How does a binder grip a helical surface where greasy side chains lie among polar ones? It has to cover the first kind without burying the second unpartnered. That is the problem posed here to a nanobody by a DUF465 domain-containing protein from Adhaeribacter.

Target sequence: MDKHAKLKELREHLAAFEEETQENNREVAAICQRMLDGKVYGDEANVISQKNSRLKSLEELKIKKRREIKEVESSLQQPLFKS

Starting nanobody: EVQLVESGGGLVQPGGSLRLSCAASDYTGSAPYMGWYRQAPGKGREFVAAILSNGNTEYADSVKGRFTISRDNSKNTVYLQMNSLRAEDTAVYYCAALISKYNALLYWGQGTQVTVSS

The structures are modeled, not measured, so every effect on binding is a prediction. Numbering runs sequentially along each chain, without an antibody scheme. Mutations are always in the nanobody, and each trial is compared with the incumbent, the best design so far.

At the outset, the nanobody's framework meets target Gly42, Ala45 and Asn46, while its CDR loops touch target Met35, Leu36, Tyr41, Ala45 and Ile48.

What happens with tryptophan in place of Tyr33 in CDR1, plus tryptophan in place of Leu105 and isoleucine in place of Leu106 in CDR3?

Result: A predicted gain, and all three carry forward. Trp33 keeps target Met35 and adds Val40, while Trp105 reaches target Asn52 from a previously idle position. Ile106 retains target Ala45 and Ile48 and gains a backbone hydrogen bond to Asn52. Broader packing may help, but no single mutation can be credited.

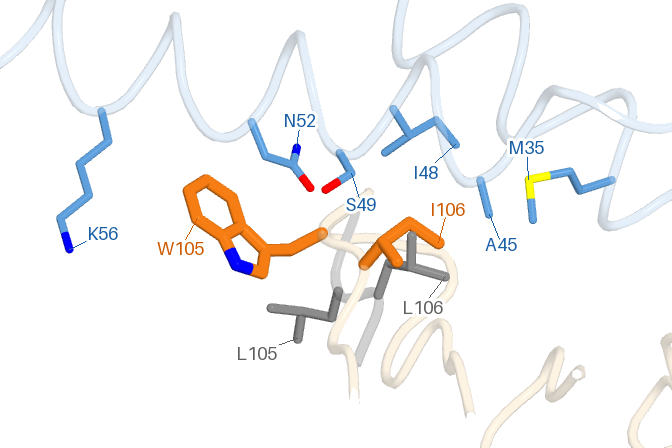
Isoleucine at 106 and tryptophan at 105 near target Ala45, Ile48 and Asn52, with old side chains gray, new ones orange and target residues blue. Only one of the repeated predictions is pictured each time, with dashes for its possible hydrogen bonds; the description keeps to bonds found in a majority of the models.

How does CDR3 take phenylalanine in place of Leu98, serine in place of Lys101 and aspartate in place of Ile106?

Result: The set is predicted to be severely damaging, with no reliable binding pose. Leu98 had covered target Cys32 and Leu36, which Lys101 only grazed. Bulk there, or charge against target Ala45 and Ile48, could be responsible.

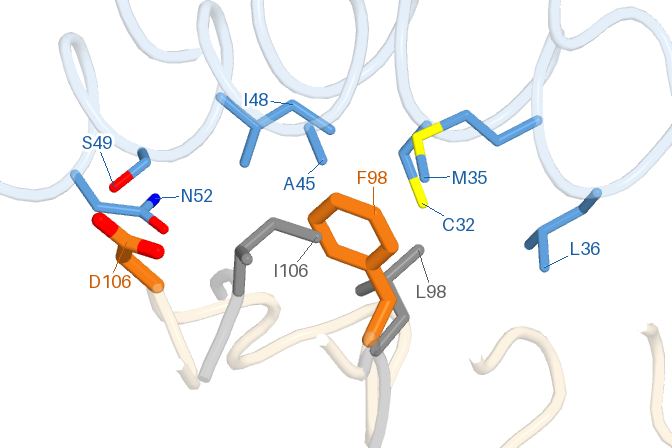
Aspartate at 106 and phenylalanine at 98, overlaid on the earlier pose near target Cys32, Leu36 and Ile48.

What about threonine in place of Ala104 in CDR3?

Result: It is predicted to be tolerated, and the incumbent stays. Threonine keeps the contact with target Cys32 and the backbone bond to Asn52, adding Val28 and Ala29. There seems to be room, though filling it this way earns nothing.

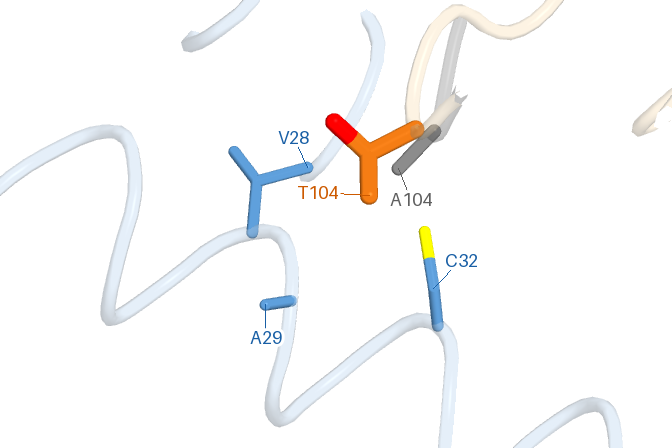
Threonine at 104 beside target Val28, Ala29 and Cys32.

What follows from phenylalanine in place of Leu52 in CDR2?

Result: A predicted loss. Leucine touched target Leu36; the ring also reaches Met35, Gly38 and Val40, while the nanobody's Trp33 loses Val40. The ring may crowd its neighbor, so more contact need not mean a better fit.

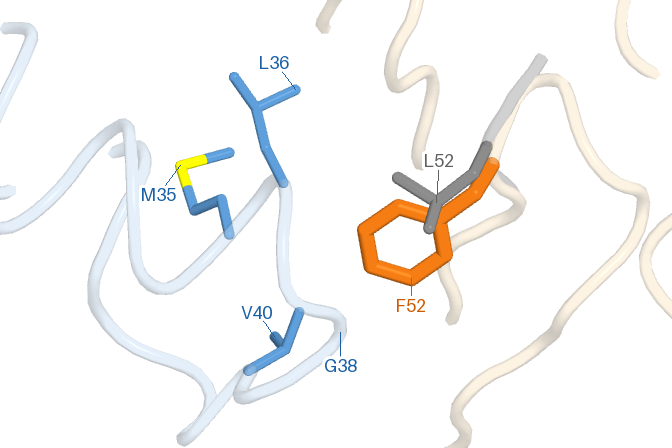
Phenylalanine at 52 with target Met35, Leu36, Gly38 and Val40.

And serine in place of Ile106?

Result: The predicted loss is large, and the model finds no dependable pose. Serine could still offer its backbone to target Asn52, so the likely problem is the missing hydrocarbon against target Ala45 and Ile48.

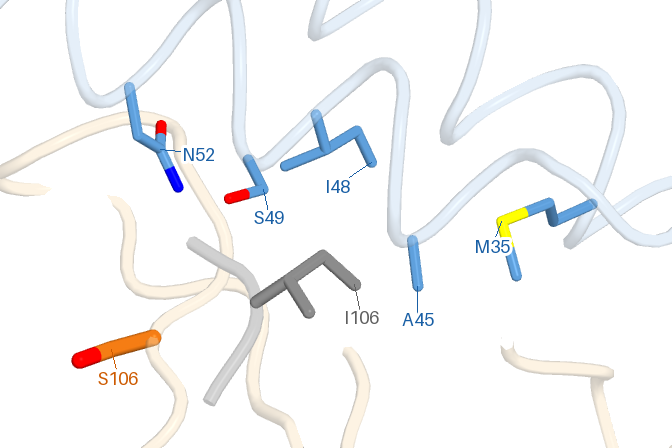
Serine at 106 near target Ala45, Ile48 and Asn52.

What does proline in place of Asn103 do in CDR3?

Result: It is predicted to be advantageous and joins the incumbent. Asparagine had no steady partner, whereas proline rests on target Leu55. Its nonpolar ring may also stiffen the loop, apparently outweighing the loss of Trp33's contact with target Val40 and Leu98's with target Cys32.

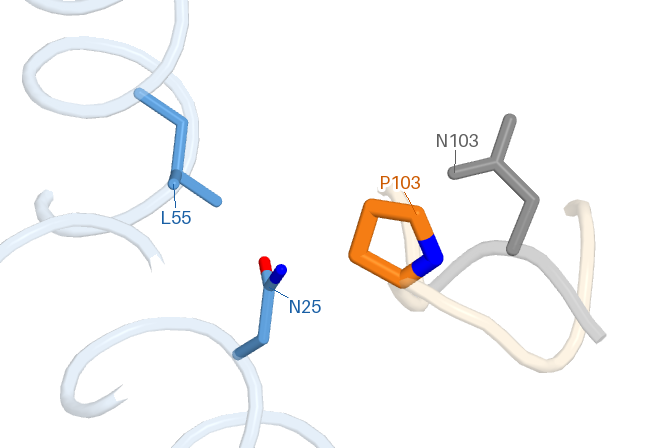
Proline at 103 near target Asn25 and Leu55, with the old binder overlaid.

Now consider alanine in place of Leu52, arginine in place of Leu98 and valine in place of Pro103: what happens?

Result: A large predicted loss, without a credible pose. Both leucines had lain against target Leu36, and the proline against Leu55. Shrinking one leucine and charging the other plausibly spoils that greasy patch, though the effects cannot be separated.

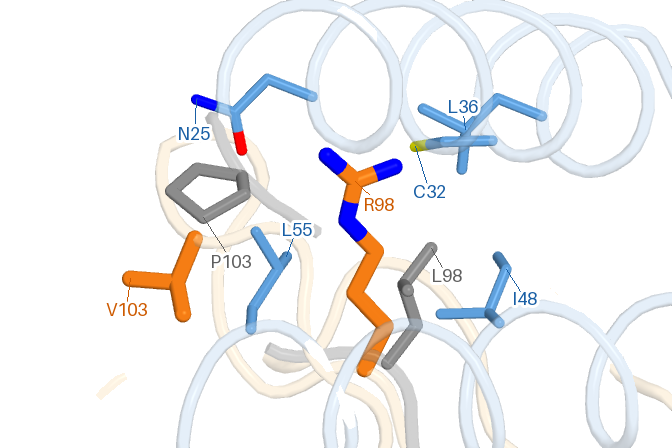
Arginine at 98 and valine at 103, overlaid on the earlier pose near target Leu36 and Leu55.

How does leucine in place of Ser100 in CDR3 fare?

Result: This is a predicted gain, and it is kept. Serine had no steady contact, and leucine only brushes target Cys32 and Leu36. However, the nanobody's Pro103 now lies against target Asn25, Val28 and Ala29, suggesting an indirect benefit through loop positioning.

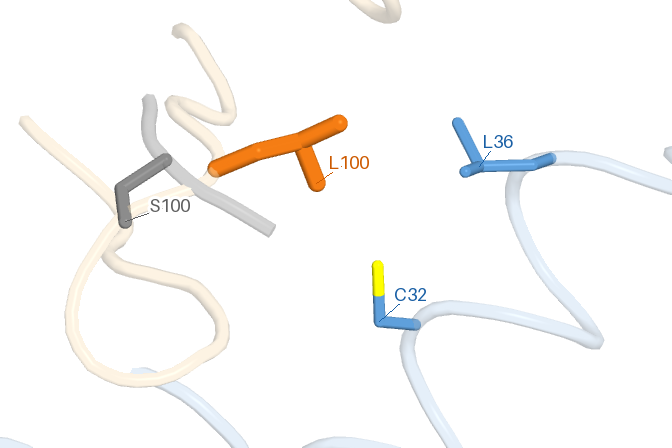
Leucine at 100 beside target Cys32 and Leu36.

What comes of glycine in place of Glu58 in CDR2?

Result: It is predicted to be severely damaging. Glutamate lay against target Tyr41; glycine just skims Leu36. Pro103 also loses target Asn25, Val28 and Ala29, so the disturbance appears to spread beyond CDR2.

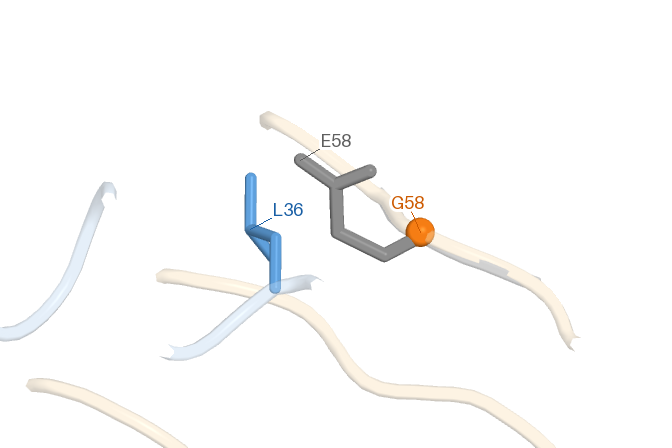
Glycine at 58 and target Leu36, with the old binder overlaid.

What of aspartate in place of Pro32 in CDR1, with valine in place of Tyr102 and aspartate in place of Trp105?

Result: Together they bring a predicted loss. Asp32 still touches target Leu36, but Val102 drops tyrosine's faint contacts. Asp105 hydrogen-bonds to target Asn52 while surrendering Leu55 and Lys56, and Pro103's packing goes too. One polar bond may be poor payment for a broad ring.

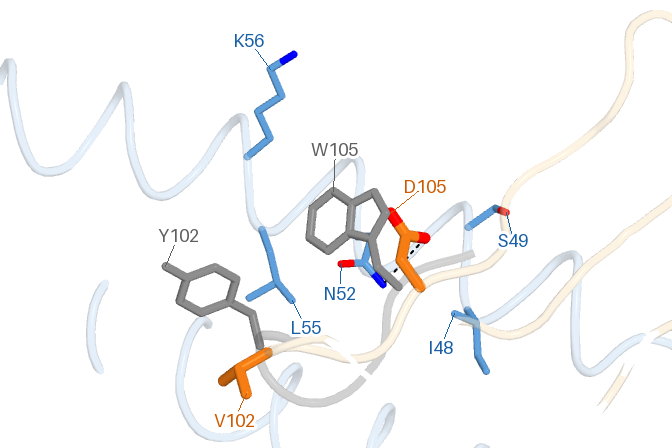
Aspartate at 105 and valine at 102 near target Asn52, Leu55 and Lys56.

How about proline in place of Leu52?

Result: The mutation is predicted to be damaging. Firm contact with target Leu36 fades to glancing touches, and Pro103 trades target Asn25, Val28 and Ala29 for Leu55, although Tyr102 gains a hydrogen bond to target Asn25. Given phenylalanine's showing, leucine's particular size and shape seem to matter.

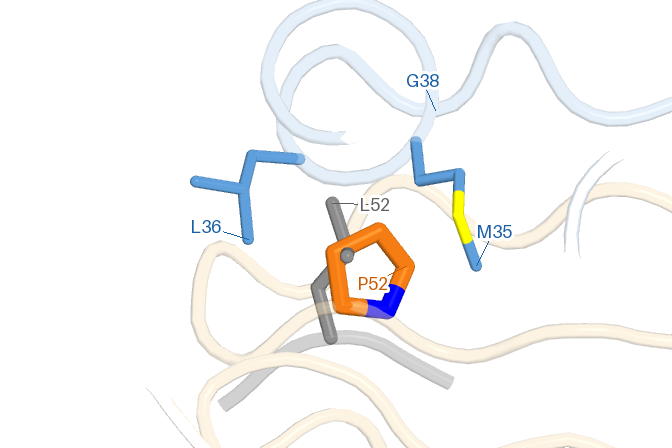
Proline at 52 beside target Met35, Leu36 and Gly38.

What happens with leucine in place of Pro32, tyrosine in place of Trp33 and glutamate in place of Leu52?

Result: The predicted loss is heavy, and no convincing pose emerges. The original residues covered target Met35 and Leu36. A carboxylate against that hydrophobic pair is one suspect among three.

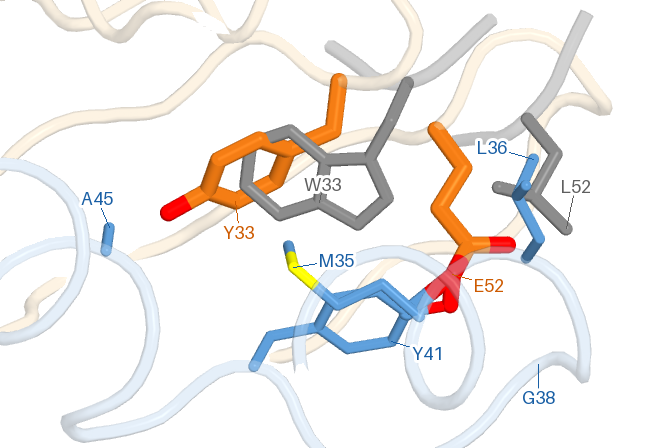
Tyrosine at 33 and glutamate at 52 near target Met35 and Leu36.

And phenylalanine in place of Tyr59 in CDR2, valine in place of Leu98 and glycine in place of Pro103?

Result: They are predicted to be highly damaging. Position 59 stays out of contact, Val98 shifts onto target Met35, and Gly103 loses proline's partners. The framework's Tyr37 and Arg45 also lose hydrogen bonds to target Ala45 and Asn46, respectively, hinting that a looser CDR3 unsettles the wider interface.

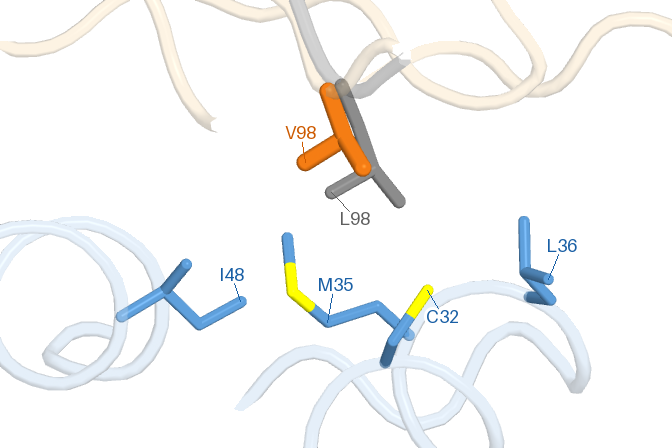
Valine at 98 with target Cys32, Met35, Leu36 and Ile48.

What does leucine in place of Pro103 do?

Result: It is predicted to be tolerated, leaving the incumbent unchanged. Leucine holds target Asn25 and Val28, though not Ala29. Nonpolar contact may therefore matter more here than proline's rigidity.

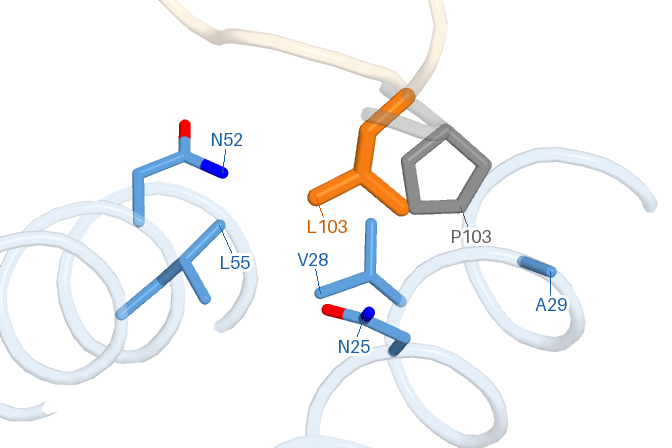
Leucine at 103 near target Asn25, Val28 and Ala29.

What about glycine in place of Glu58, aspartate in place of Tyr102 and proline in place of Ala104?

Result: The combination is predicted to be advantageous, and all three carry forward. Pro104 adds target Val28 while keeping Cys32 and the backbone bond to Asn52. Gly58 only grazes target Tyr41, and Asp102 has no steady partner. Trp33 gains target Ala45, Ile106 gains Ser49, and Pro103 swaps Val28 and Ala29 for Leu55. The contacts do not explain why Gly58, so costly alone, is acceptable in this company.

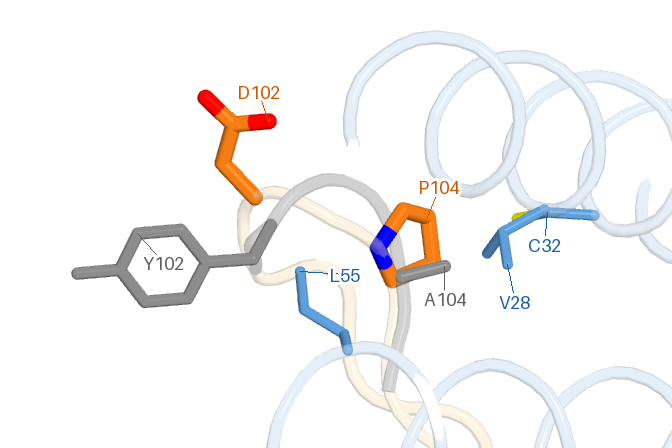
Proline at 104 and aspartate at 102 near target Val28, Cys32 and Leu55.

How do serine in place of Leu52, alanine in place of Pro104 and arginine in place of Trp105 fare?

Result: A large predicted loss, with the nanobody docking differently. Ser52 still meets target Leu36, but positions 104 and 105 abandon target Val28, Cys32, Asn52, Leu55 and Lys56 for Ala45. CDR3 seems to have lost its anchorage.

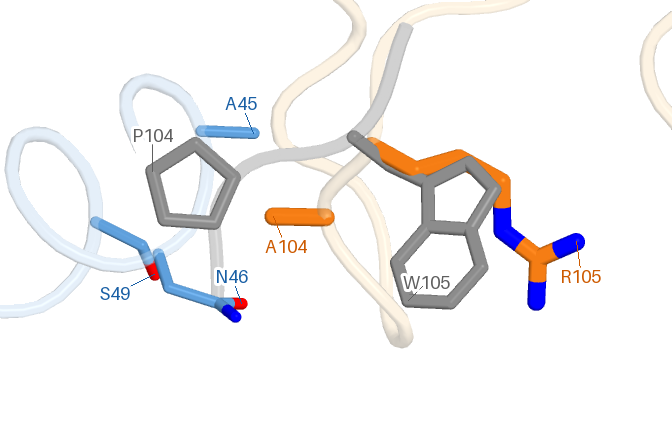
Alanine at 104 and arginine at 105 near target Ala45, Asn46 and Ser49, with the old binder overlaid.

What follows from tyrosine in place of Leu98?

Result: It is predicted to be severely damaging, leaving no trustworthy pose. Leucine sat against target Cys32 and Leu36, where a rigid, hydroxyl-tipped ring probably does not fit.

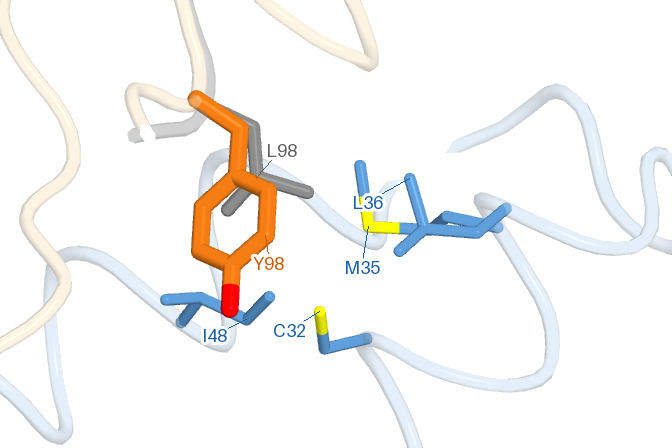
Tyrosine at 98, overlaid on the earlier pose near target Cys32 and Leu36.

What of serine in place of Leu52, serine in place of Asn56 in CDR2 and arginine in place of Trp105?

Result: The predicted loss is large, and the pose changes. Ser52 keeps target Leu36, Ser56 drifts from target Tyr41 toward Leu36, and Arg105 only skims Ala45. Both rearranged designs share Ser52 and Arg105, casting suspicion on that pair without distinguishing them.

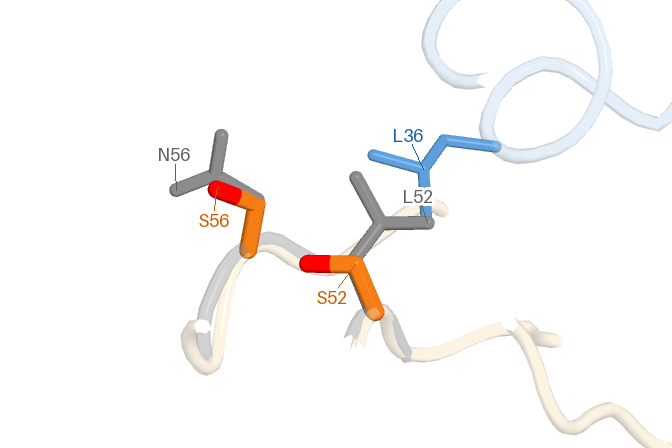
Serines at 52 and 56 near target Leu36, with the old binder overlaid.

And phenylalanine in place of Ile106?

Result: It is predicted to be very damaging. The ring keeps target Ala45, Ile48 and the backbone bond to Asn52, but trades Ser49 for Met35. Trp33 loses target Ala45, and framework contacts with target Asn46 thin out. With serine also faring badly, this spot appears to need a medium-sized hydrophobe.

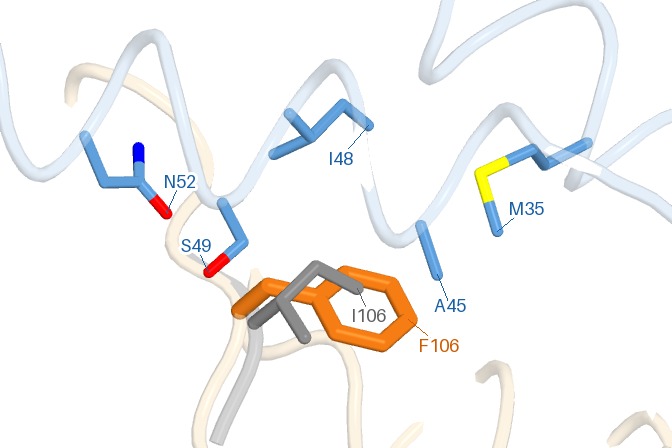
Phenylalanine at 106 with target Met35, Ala45, Ile48 and Ser49.

The best design overall is the incumbent that gained Gly58, Asp102 and Pro104. It shows a large predicted gain over the start and a confidently modeled interface.

Final nanobody: EVQLVESGGGLVQPGGSLRLSCAASDYTGSAPWMGWYRQAPGKGREFVAAILSNGNTGYADSVKGRFTISRDNSKNTVYLQMNSLRAEDTAVYYCAALILKDPPWIYWGQGTQVTVSS

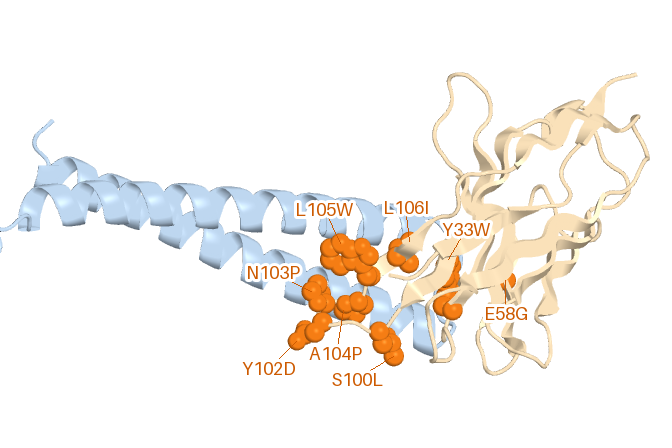
The final complex, with the target pale blue, the binder pale orange and side chains that differ from the start as orange spheres.

What does this target want? The predictions favor medium-sized aliphatic side chains on its greasy patches: Leu52 against target Leu36, Leu98 against target Cys32 and Leu36, and Ile106 against target Ala45, Ile48 and Ser49. They favor proline or leucine at 103 and accept alanine, threonine or proline at 104, with Leu100 apparently supporting the loop. The best design also lays Trp33 on target Met35 and Trp105 along target Asn52, Leu55 and Lys56, though neither is tested alone.

The hydrogen bonds to preserve run from the nanobody's backbone at 104 and 106 to target Asn52, and from framework Tyr37, Arg45 and Trp108 to target Gly42, Ala45, Asn46 and Ser49. The predictions argue against aromatic rings at 52, 98 or 106, proline at 52, serine at 106 and glycine at 58 on its own. Charge at 52, 98, 105 or 106 also looks unfavorable, although that evidence comes only from combined mutations.